# Changing a nanobody against a putative uroporphyrin-III C-methyltransferase

The target was a putative uroporphyrin-III C-methyltransferase from Lactobacillales.

Target sequence: MTKIKLVRIYEHEQPAGYRILVDRLWPRGKSKKDANLDEWVKEIGPSTELRKWFNHDDTKYPEFRQKYIAELEHNPVTVSFVTRVKDELAKQDVLFLYGAKNKEHNQAVVLKEYVEQRL

Starting nanobody, numbered sequentially: QVQLQESGGGLVQAGGSLRLSCAASGSIVSKFPFGWYRQAPGKLRELVAAISPGDWENYADSVKGRFTISRDNAKNTVYLQMNSLKAEDTAVYYCNADGYENGLLGEYWGQGTQVTVSS

In silico complex, binder last:
Amino acid sequence: MTKIKLVRIYEHEQPAGYRILVDRLWPRGKSKKDANLDEWVKEIGPSTELRKWFNHDDTKYPEFRQKYIAELEHNPVTVSFVTRVKDELAKQDVLFLYGAKNKEHNQAVVLKEYVEQRL
Amino acid sequence: QVQLQESGGGLVQAGGSLRLSCAASGSIVSKFPFGWYRQAPGKLRELVAAISPGDWENYADSVKGRFTISRDNAKNTVYLQMNSLKAEDTAVYYCNADGYENGLLGEYWGQGTQVTVSS
Repeated sequence: MTKIKLVRIYEHEQPAGYRILVDRLWPRGKSKKDANLDEWVKEIGPSTELRKWFNHDDTKYPEFRQKYIAELEHNPVTVSFVTRVKDELAKQDVLFLYGAKNKEHNQAVVLKEYVEQRL
Repeated sequence: QVQLQESGGGLVQAGGSLRLSCAASGSIVSKFPFGWYRQAPGKLRELVAAISPGDWENYADSVKGRFTISRDNAKNTVYLQMNSLKAEDTAVYYCNADGYENGLLGEYWGQGTQVTVSS
């Protein structure tokens, strides 16, 4: 059974699957070859305003989650993104790649939960 | 501090071509992802094309095969070559850069340049 997996793009080992970068920003120090992406969907990431407000402050994570979900609900690319992930899961695992150091409190966690509820 | 200046917009007949330029006032073209966005009256601003520091290129489905984003790091300038223009491409086109500079998250927008495609 195929899954959505969260993978920090800087991890030494990268599992097999369809590789989608879900950060608005490009991972520092990565060439196109090193990133080895299938897609970069920067517009699915949280807005610059929300990222500035969050500023990696874990105490804000519960409110960040609510605000980012609200952005996803009104983001014009959300429906096509969910559809593309659903279509690709029929073939292989889908990897949501992210750069944040905190593996538990980042936007990719929220995005995975959001998409899984709509499969 | 960072300023983006678009140029190259204008009136063009359908089927024609234009090349937009975005000159940056800092040495950020090699370091930041850049994007071209467009906004027609009464519509949401949409991503048209983006280029990463790692040379990944994104395109909206509506412009694939017709538009090409590129950059010249020496001139600190990003370009959008627009071929086979259609009336639906009529919009104000904005240059955007979104990234970290000295540990601070920044988002920069140009003033926009009007592209009008007549039938």

All structures and binding outcomes here were predicted by computation, and none was measured in an assay.

## Design 1: N58S

N58S, in CDR2, left predicted affinity about unchanged. The nanobody's Asn58 had rested against target Trp40 and hydrogen-bonded to its backbone, whereas the shorter serine only grazed it. The contacts did not explain why losing that bond cost so little. The starting sequence remained the working design.

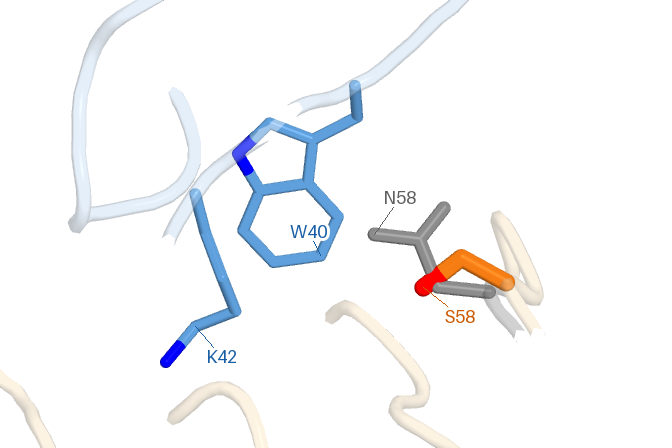
N58S, with the old side chain in gray, the new one in orange, and target Trp40 and Lys42 in blue. Throughout, dashed lines are the polar contacts of just the one model drawn; the discussion ignores those that don't recur across predictions.

## Design 2: D98F and G99P

The CDR3 pair D98F and G99P ranked far lower and was dropped. Asp98 had formed a salt bridge with target Arg51 and a hydrogen bond with Thr48, while Gly99 brushed target Leu25. The variant could not be placed reliably, so its contacts were unknown. Removing the charge or stiffening the loop with proline could each have been responsible.

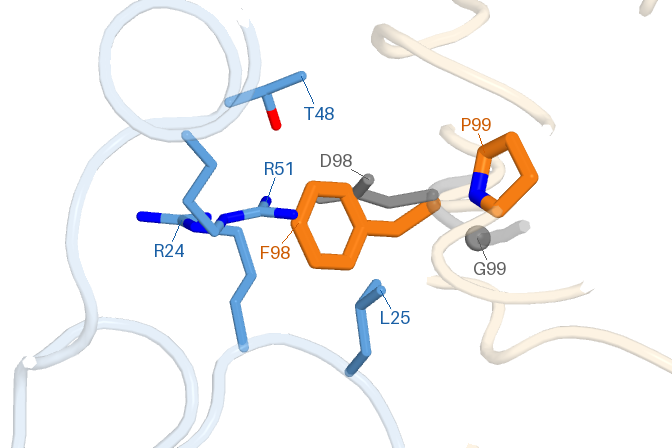
D98F and G99P laid onto the earlier design's pose, with target Arg24, Leu25, Thr48 and Arg51.

## Design 3: D98E

D98E was predicted to strengthen binding greatly. Glutamate kept the bonds to target Thr48 and Arg51 but gave up aspartate's packing against Arg24 and Leu25, and the nanobody's Pro33 now met that leucine. The extra methylene plausibly let the carboxylate reach the target helix with better geometry. This became the working design.

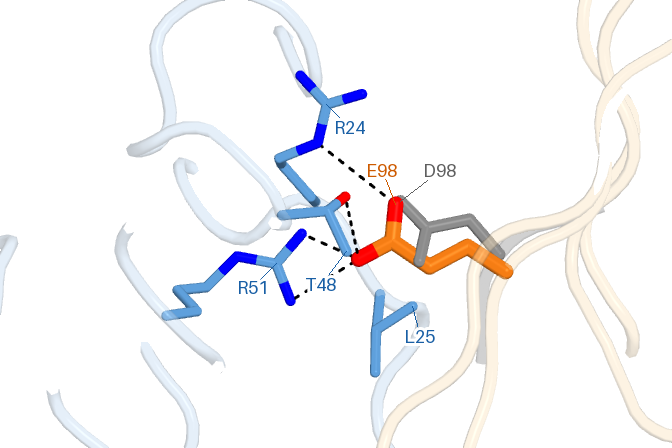
D98E with target Arg24, Leu25, Thr48 and Arg51.

## Design 4: P53S and W56F

With P53S and W56F in CDR2, the nanobody was predicted to bind far worse, and neither was kept. Trp56 had spanned target Trp26, Lys32, Leu37, Asp38, Glu39 and Trp40, and the smaller phenylalanine no longer reached Asp38. Ser53 retained little of proline's contact with target Trp26, and a hydrogen bond from the nanobody's Tyr100 to target His56 also went. Thinner packing was a likely cause, but this pair alone could not apportion the blame.

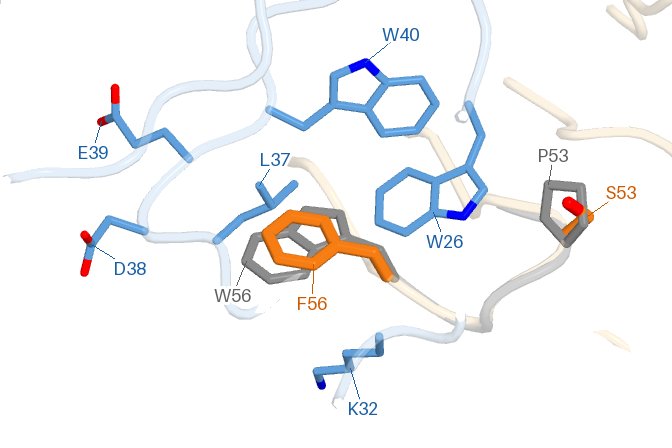
W56F and P53S with target Trp26, Lys32 and Leu37 through Trp40.

## Design 5: G99I and L105I

Predicted affinity decreased sharply with the CDR3 changes G99I and L105I, which were discarded. Leu105 had lain along target Thr48, Arg51 and Lys52, but isoleucine missed Arg51, and Ile99 found no lasting partner. The nanobody's Glu98 lost its hydrogen bond to target Thr48 and gained a salt bridge to Lys42. Beta-branched side chains restrict the backbone, so either change may have pulled the loop out of position.

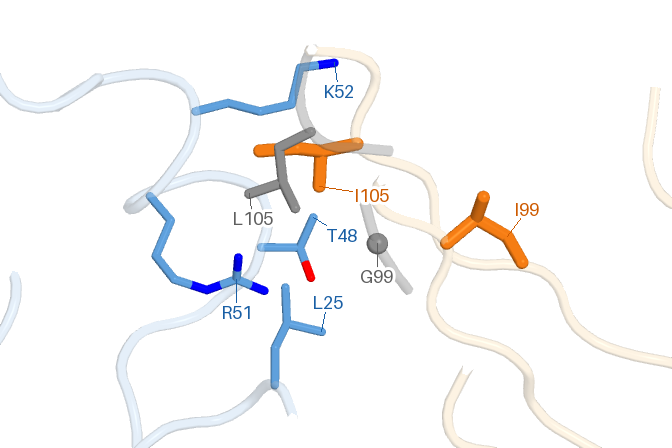
L105I and G99I with target Leu25, Thr48, Arg51 and Lys52.

## Design 6: P33D and W56F

Combining P33D in CDR1 with W56F ranked about level with the working design, which stayed in place. Where Pro33 had contacted only target Leu25, aspartate also reached Trp26 and Trp40 and hydrogen-bonded to the Trp26 backbone. Phe56 lost target Asp38 and Glu39. A gain at one position may have offset a loss at the other.

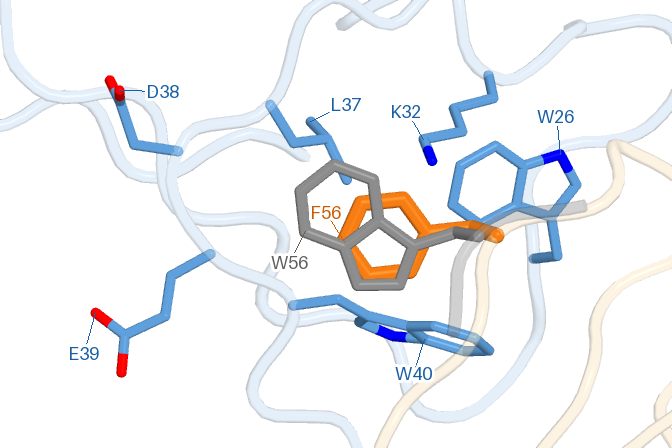
W56F with target Trp26, Lys32 and Leu37 through Trp40.

## Design 7: W56F

W56F alone was far inferior by the score and was rejected. The only contact lost was with target Asp38, a modest difference for so large a drop, though the broad indole probably filled this surface better. Since Design 6 differed only by P33D, the aspartate had evidently compensated for the smaller ring there.

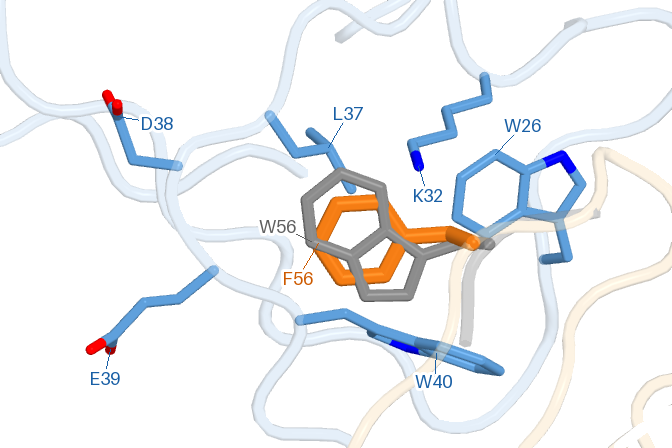
W56F beside target Trp26, Lys32, Leu37, Asp38, Glu39 and Trp40.

## Design 8: N58A

N58A was predicted to weaken binding, so Asn58 stayed. Alanine's methyl group could not hydrogen-bond to the backbone of target Trp40 and scarcely reached that residue. The nanobody's framework residues Tyr37 and Leu47 also lost hold of target Lys42. Serine had given up the same Trp40 bond without penalty, albeit before D98E, so polarity here may have mattered more than that particular bond.

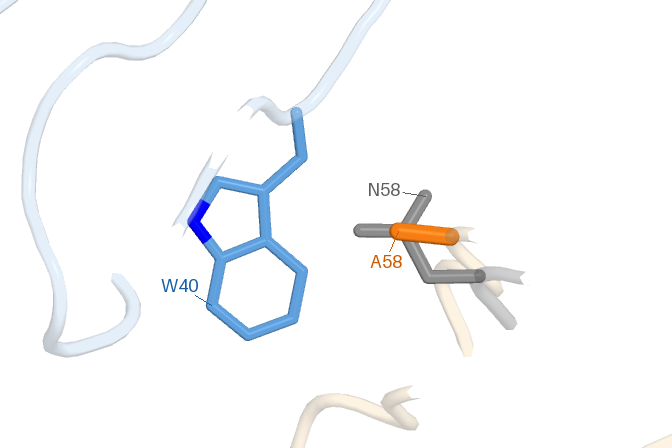
N58A beside target Trp40.

## Design 9: D55S and E107Y

D55S in CDR2 together with E107Y in CDR3 ranked far lower and was set aside. Asp55 had only skimmed target Lys32, and Glu107 had leaned on target Thr48. No trustworthy binding arrangement emerged for the variant. Each change removed a negative charge facing a site rich in lysine and arginine, but any explanation remained a guess.

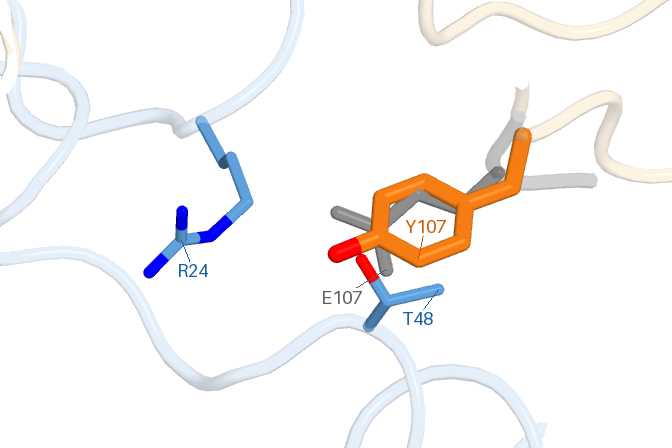
E107Y with target Arg24 and Thr48.

## Design 10: P33D and P53S

With P33D and P53S, the nanobody was predicted to bind better. Asp33 kept proline's contact with target Leu25 and added packing and a backbone hydrogen bond at Trp26, from which Ser53 largely withdrew. The nanobody's Tyr37 and Tyr100 lost their hydrogen bonds to target Lys42 and His56, respectively.

A carboxylate can accept a hydrogen bond from a backbone amide, which proline's ring cannot. That chemistry and Designs 6 and 7 pointed toward Asp33, although neither change was tried alone. Both joined D98E in the working design.

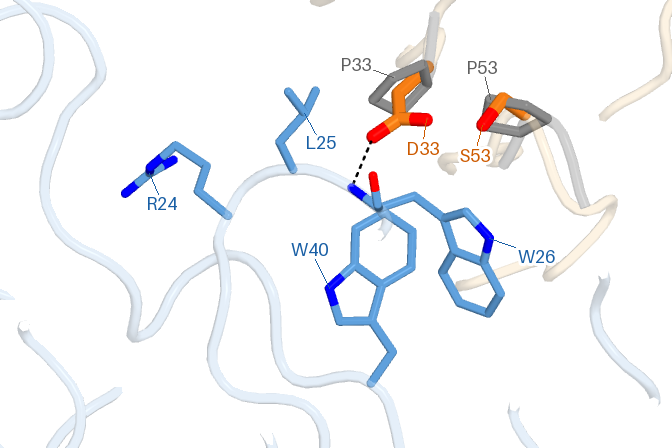
P33D and P53S with target Arg24, Leu25, Trp26 and Trp40.

## Design 11: W56F

On the new working design, W56F made little difference to predicted affinity and was not adopted. Phenylalanine held target Trp26, Lys32, Leu37 and Trp40 while losing Asp38 and Glu39. The same change had been very costly in Design 7. With Asp33 securing the target's Trp26 loop, the interface may have depended less on the larger ring.

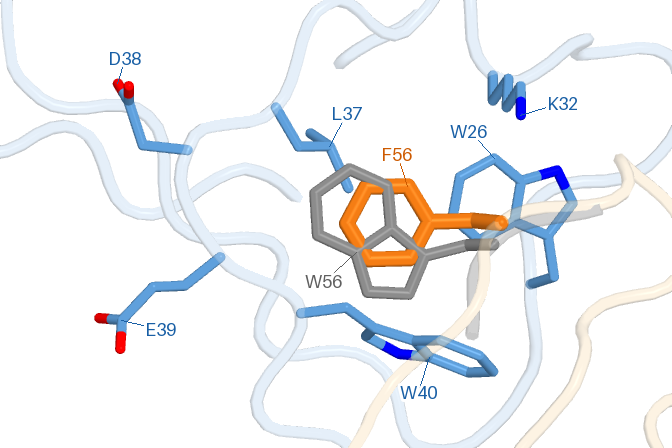
W56F among target Trp26, Lys32 and Leu37 through Trp40.

## Design 12: W56F and G106L

W56F plus the CDR3 change G106L was comparable by the score, leaving the working design as it was. Phe56 again gave up target Asp38 and Glu39. Neither glycine nor leucine at nanobody position 106 engaged the target consistently, so the added hydrophobic bulk apparently had nothing to bind.

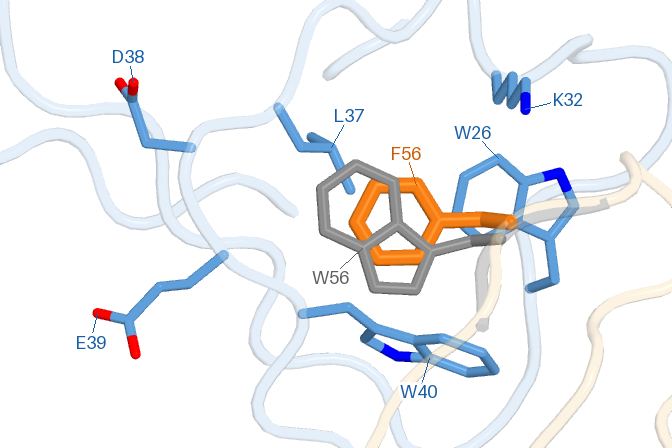
W56F near target Trp26, Lys32 and Leu37 through Trp40.

## Design 13: D33F and D55S

D33F with D55S was predicted to weaken binding greatly, and both were dropped. Phe33 lay against target Trp40 and Lys42, abandoning Leu25, Trp26 and the backbone hydrogen bond. Ser55, like the aspartate before it, hardly met target Lys32. The lost bond was the more visible explanation, but D55S had also been present in Design 9 and could not be cleared.

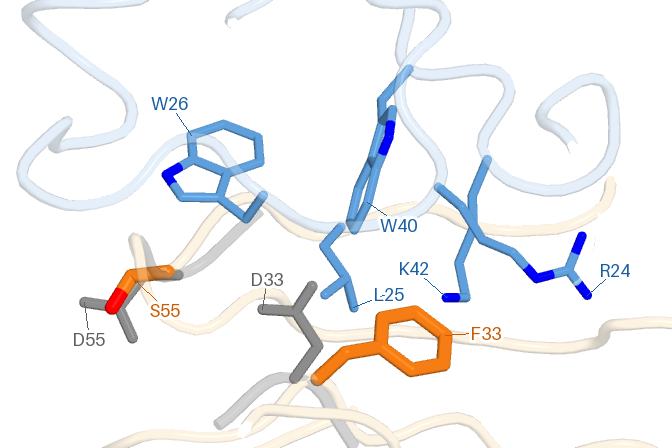
D33F and D55S with target Arg24, Leu25, Trp26, Trp40 and Lys42.

## Design 14: G106L

G106L by itself ranked about the same and was not carried forward. The position made no persistent target contact before or after. As in Design 12, this part of CDR3 seemed to have room for a side chain without profiting from it.

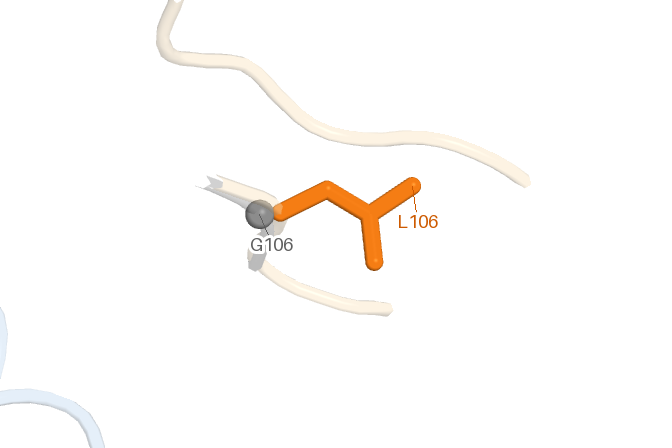
G106L, with no target residue close enough to be drawn.

## Design 15: D33S and S53F

Predicted affinity decreased steeply with D33S and S53F, so the working design stood. Ser33 lost the hydrogen bond to the backbone of target Trp26 and kept only glancing contacts. Phe53 reached target Trp26 and Arg28, adding packing that serine had lacked. Either that packing could not replace Asp33, or the bulky ring was itself a burden.

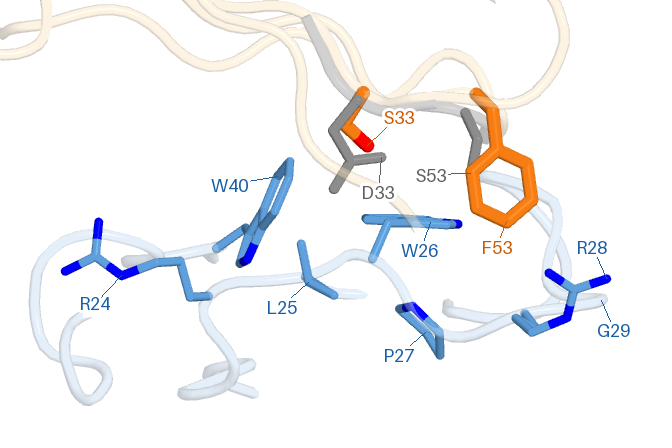
D33S and S53F with target Arg24 through Gly29 and Trp40.

## Design 16: W56F and E107D

The design carrying W56F and E107D was predicted to bind about equally well and was not retained. Phe56 once more lacked the contacts with target Asp38 and Glu39, while Asp107 still met target Thr48 as glutamate had. The length of the acidic side chain seemed to matter much less here than at position 98.

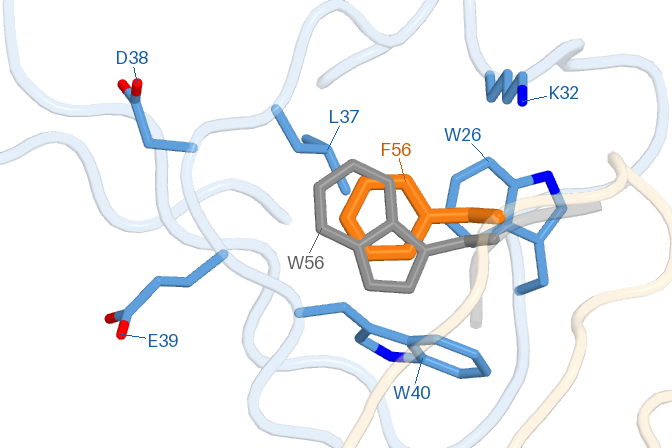
W56F alongside target Trp26, Lys32 and Leu37 through Trp40.

## Design 17: S52A and E107Q

S52A in CDR2 and E107Q left the ranking essentially unchanged, and neither was taken up. Ala52 preserved serine's contacts with target Trp26 and Trp40, suggesting that the hydroxyl was dispensable. Gln107 stayed against target Thr48 and added a hydrogen bond to it, with no evident net benefit.

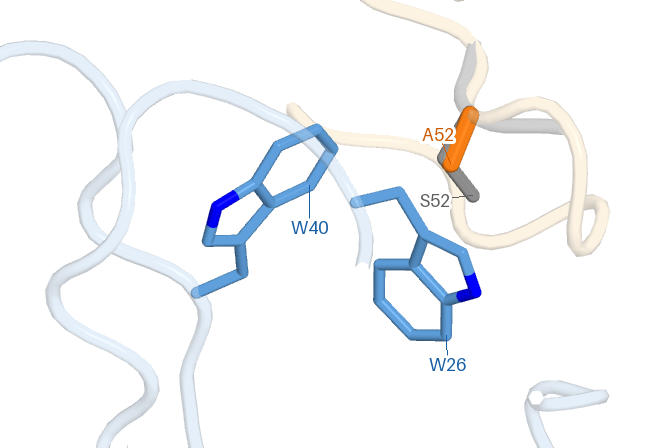
S52A with target Trp26 and Trp40.

## The final sequence and what the predictions favored

Design 10 was the best overall. It carried P33D, P53S and D98E, ranked far higher than the start, and had a confidently modelled interface.

Final nanobody: QVQLQESGGGLVQAGGSLRLSCAASGSIVSKFDFGWYRQAPGKLRELVAAISSGDWENYADSVKGRFTISRDNAKNTVYLQMNSLKAEDTAVYYCNAEGYENGLLGEYWGQGTQVTVSS

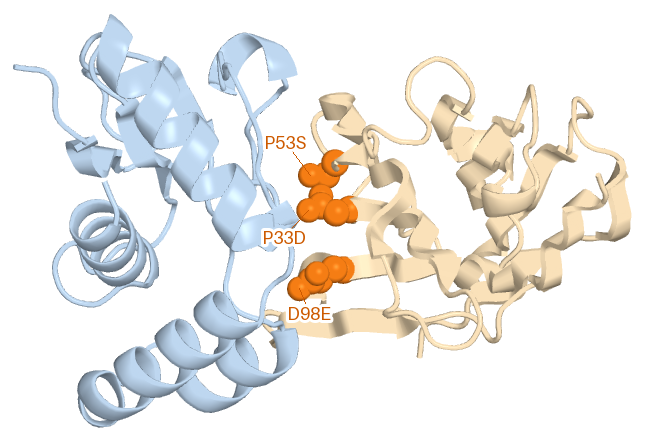
The whole final complex, with the target in pale blue, the nanobody in pale orange, and side chains that differ from the start as orange spheres.

The predictions favored two acidic anchors on the nanobody: glutamate at 98, reaching target Thr48 and Arg51, and aspartate at 33, bonding to the backbone of target Trp26. They also favored an aromatic ring at 56 against target Trp26, Lys32, Leu37 and Trp40. Tryptophan was the safer choice, since phenylalanine was tolerated only alongside Asp33.

Around those anchors, the preferred nanobody had a small residue at 52, a polar one at 58, and Leu105 along the target's Thr48 to Lys52 helix. Gly54's backbone bond to target Lys32 and the framework contacts of Tyr37 and Leu47 with target Glu43 persisted, though those positions were never varied. Leucine at 106 and aspartate or glutamine at 107 were accepted without gain.

The predictions argued against alanine at 58 and against uncharged replacements for either anchor. They also disfavored designs with proline or isoleucine at 99, isoleucine at 105, phenylalanine at 53, serine at 55 or tyrosine at 107. Apart from N58A, these warnings came from paired changes, so the cost of each remained uncertain.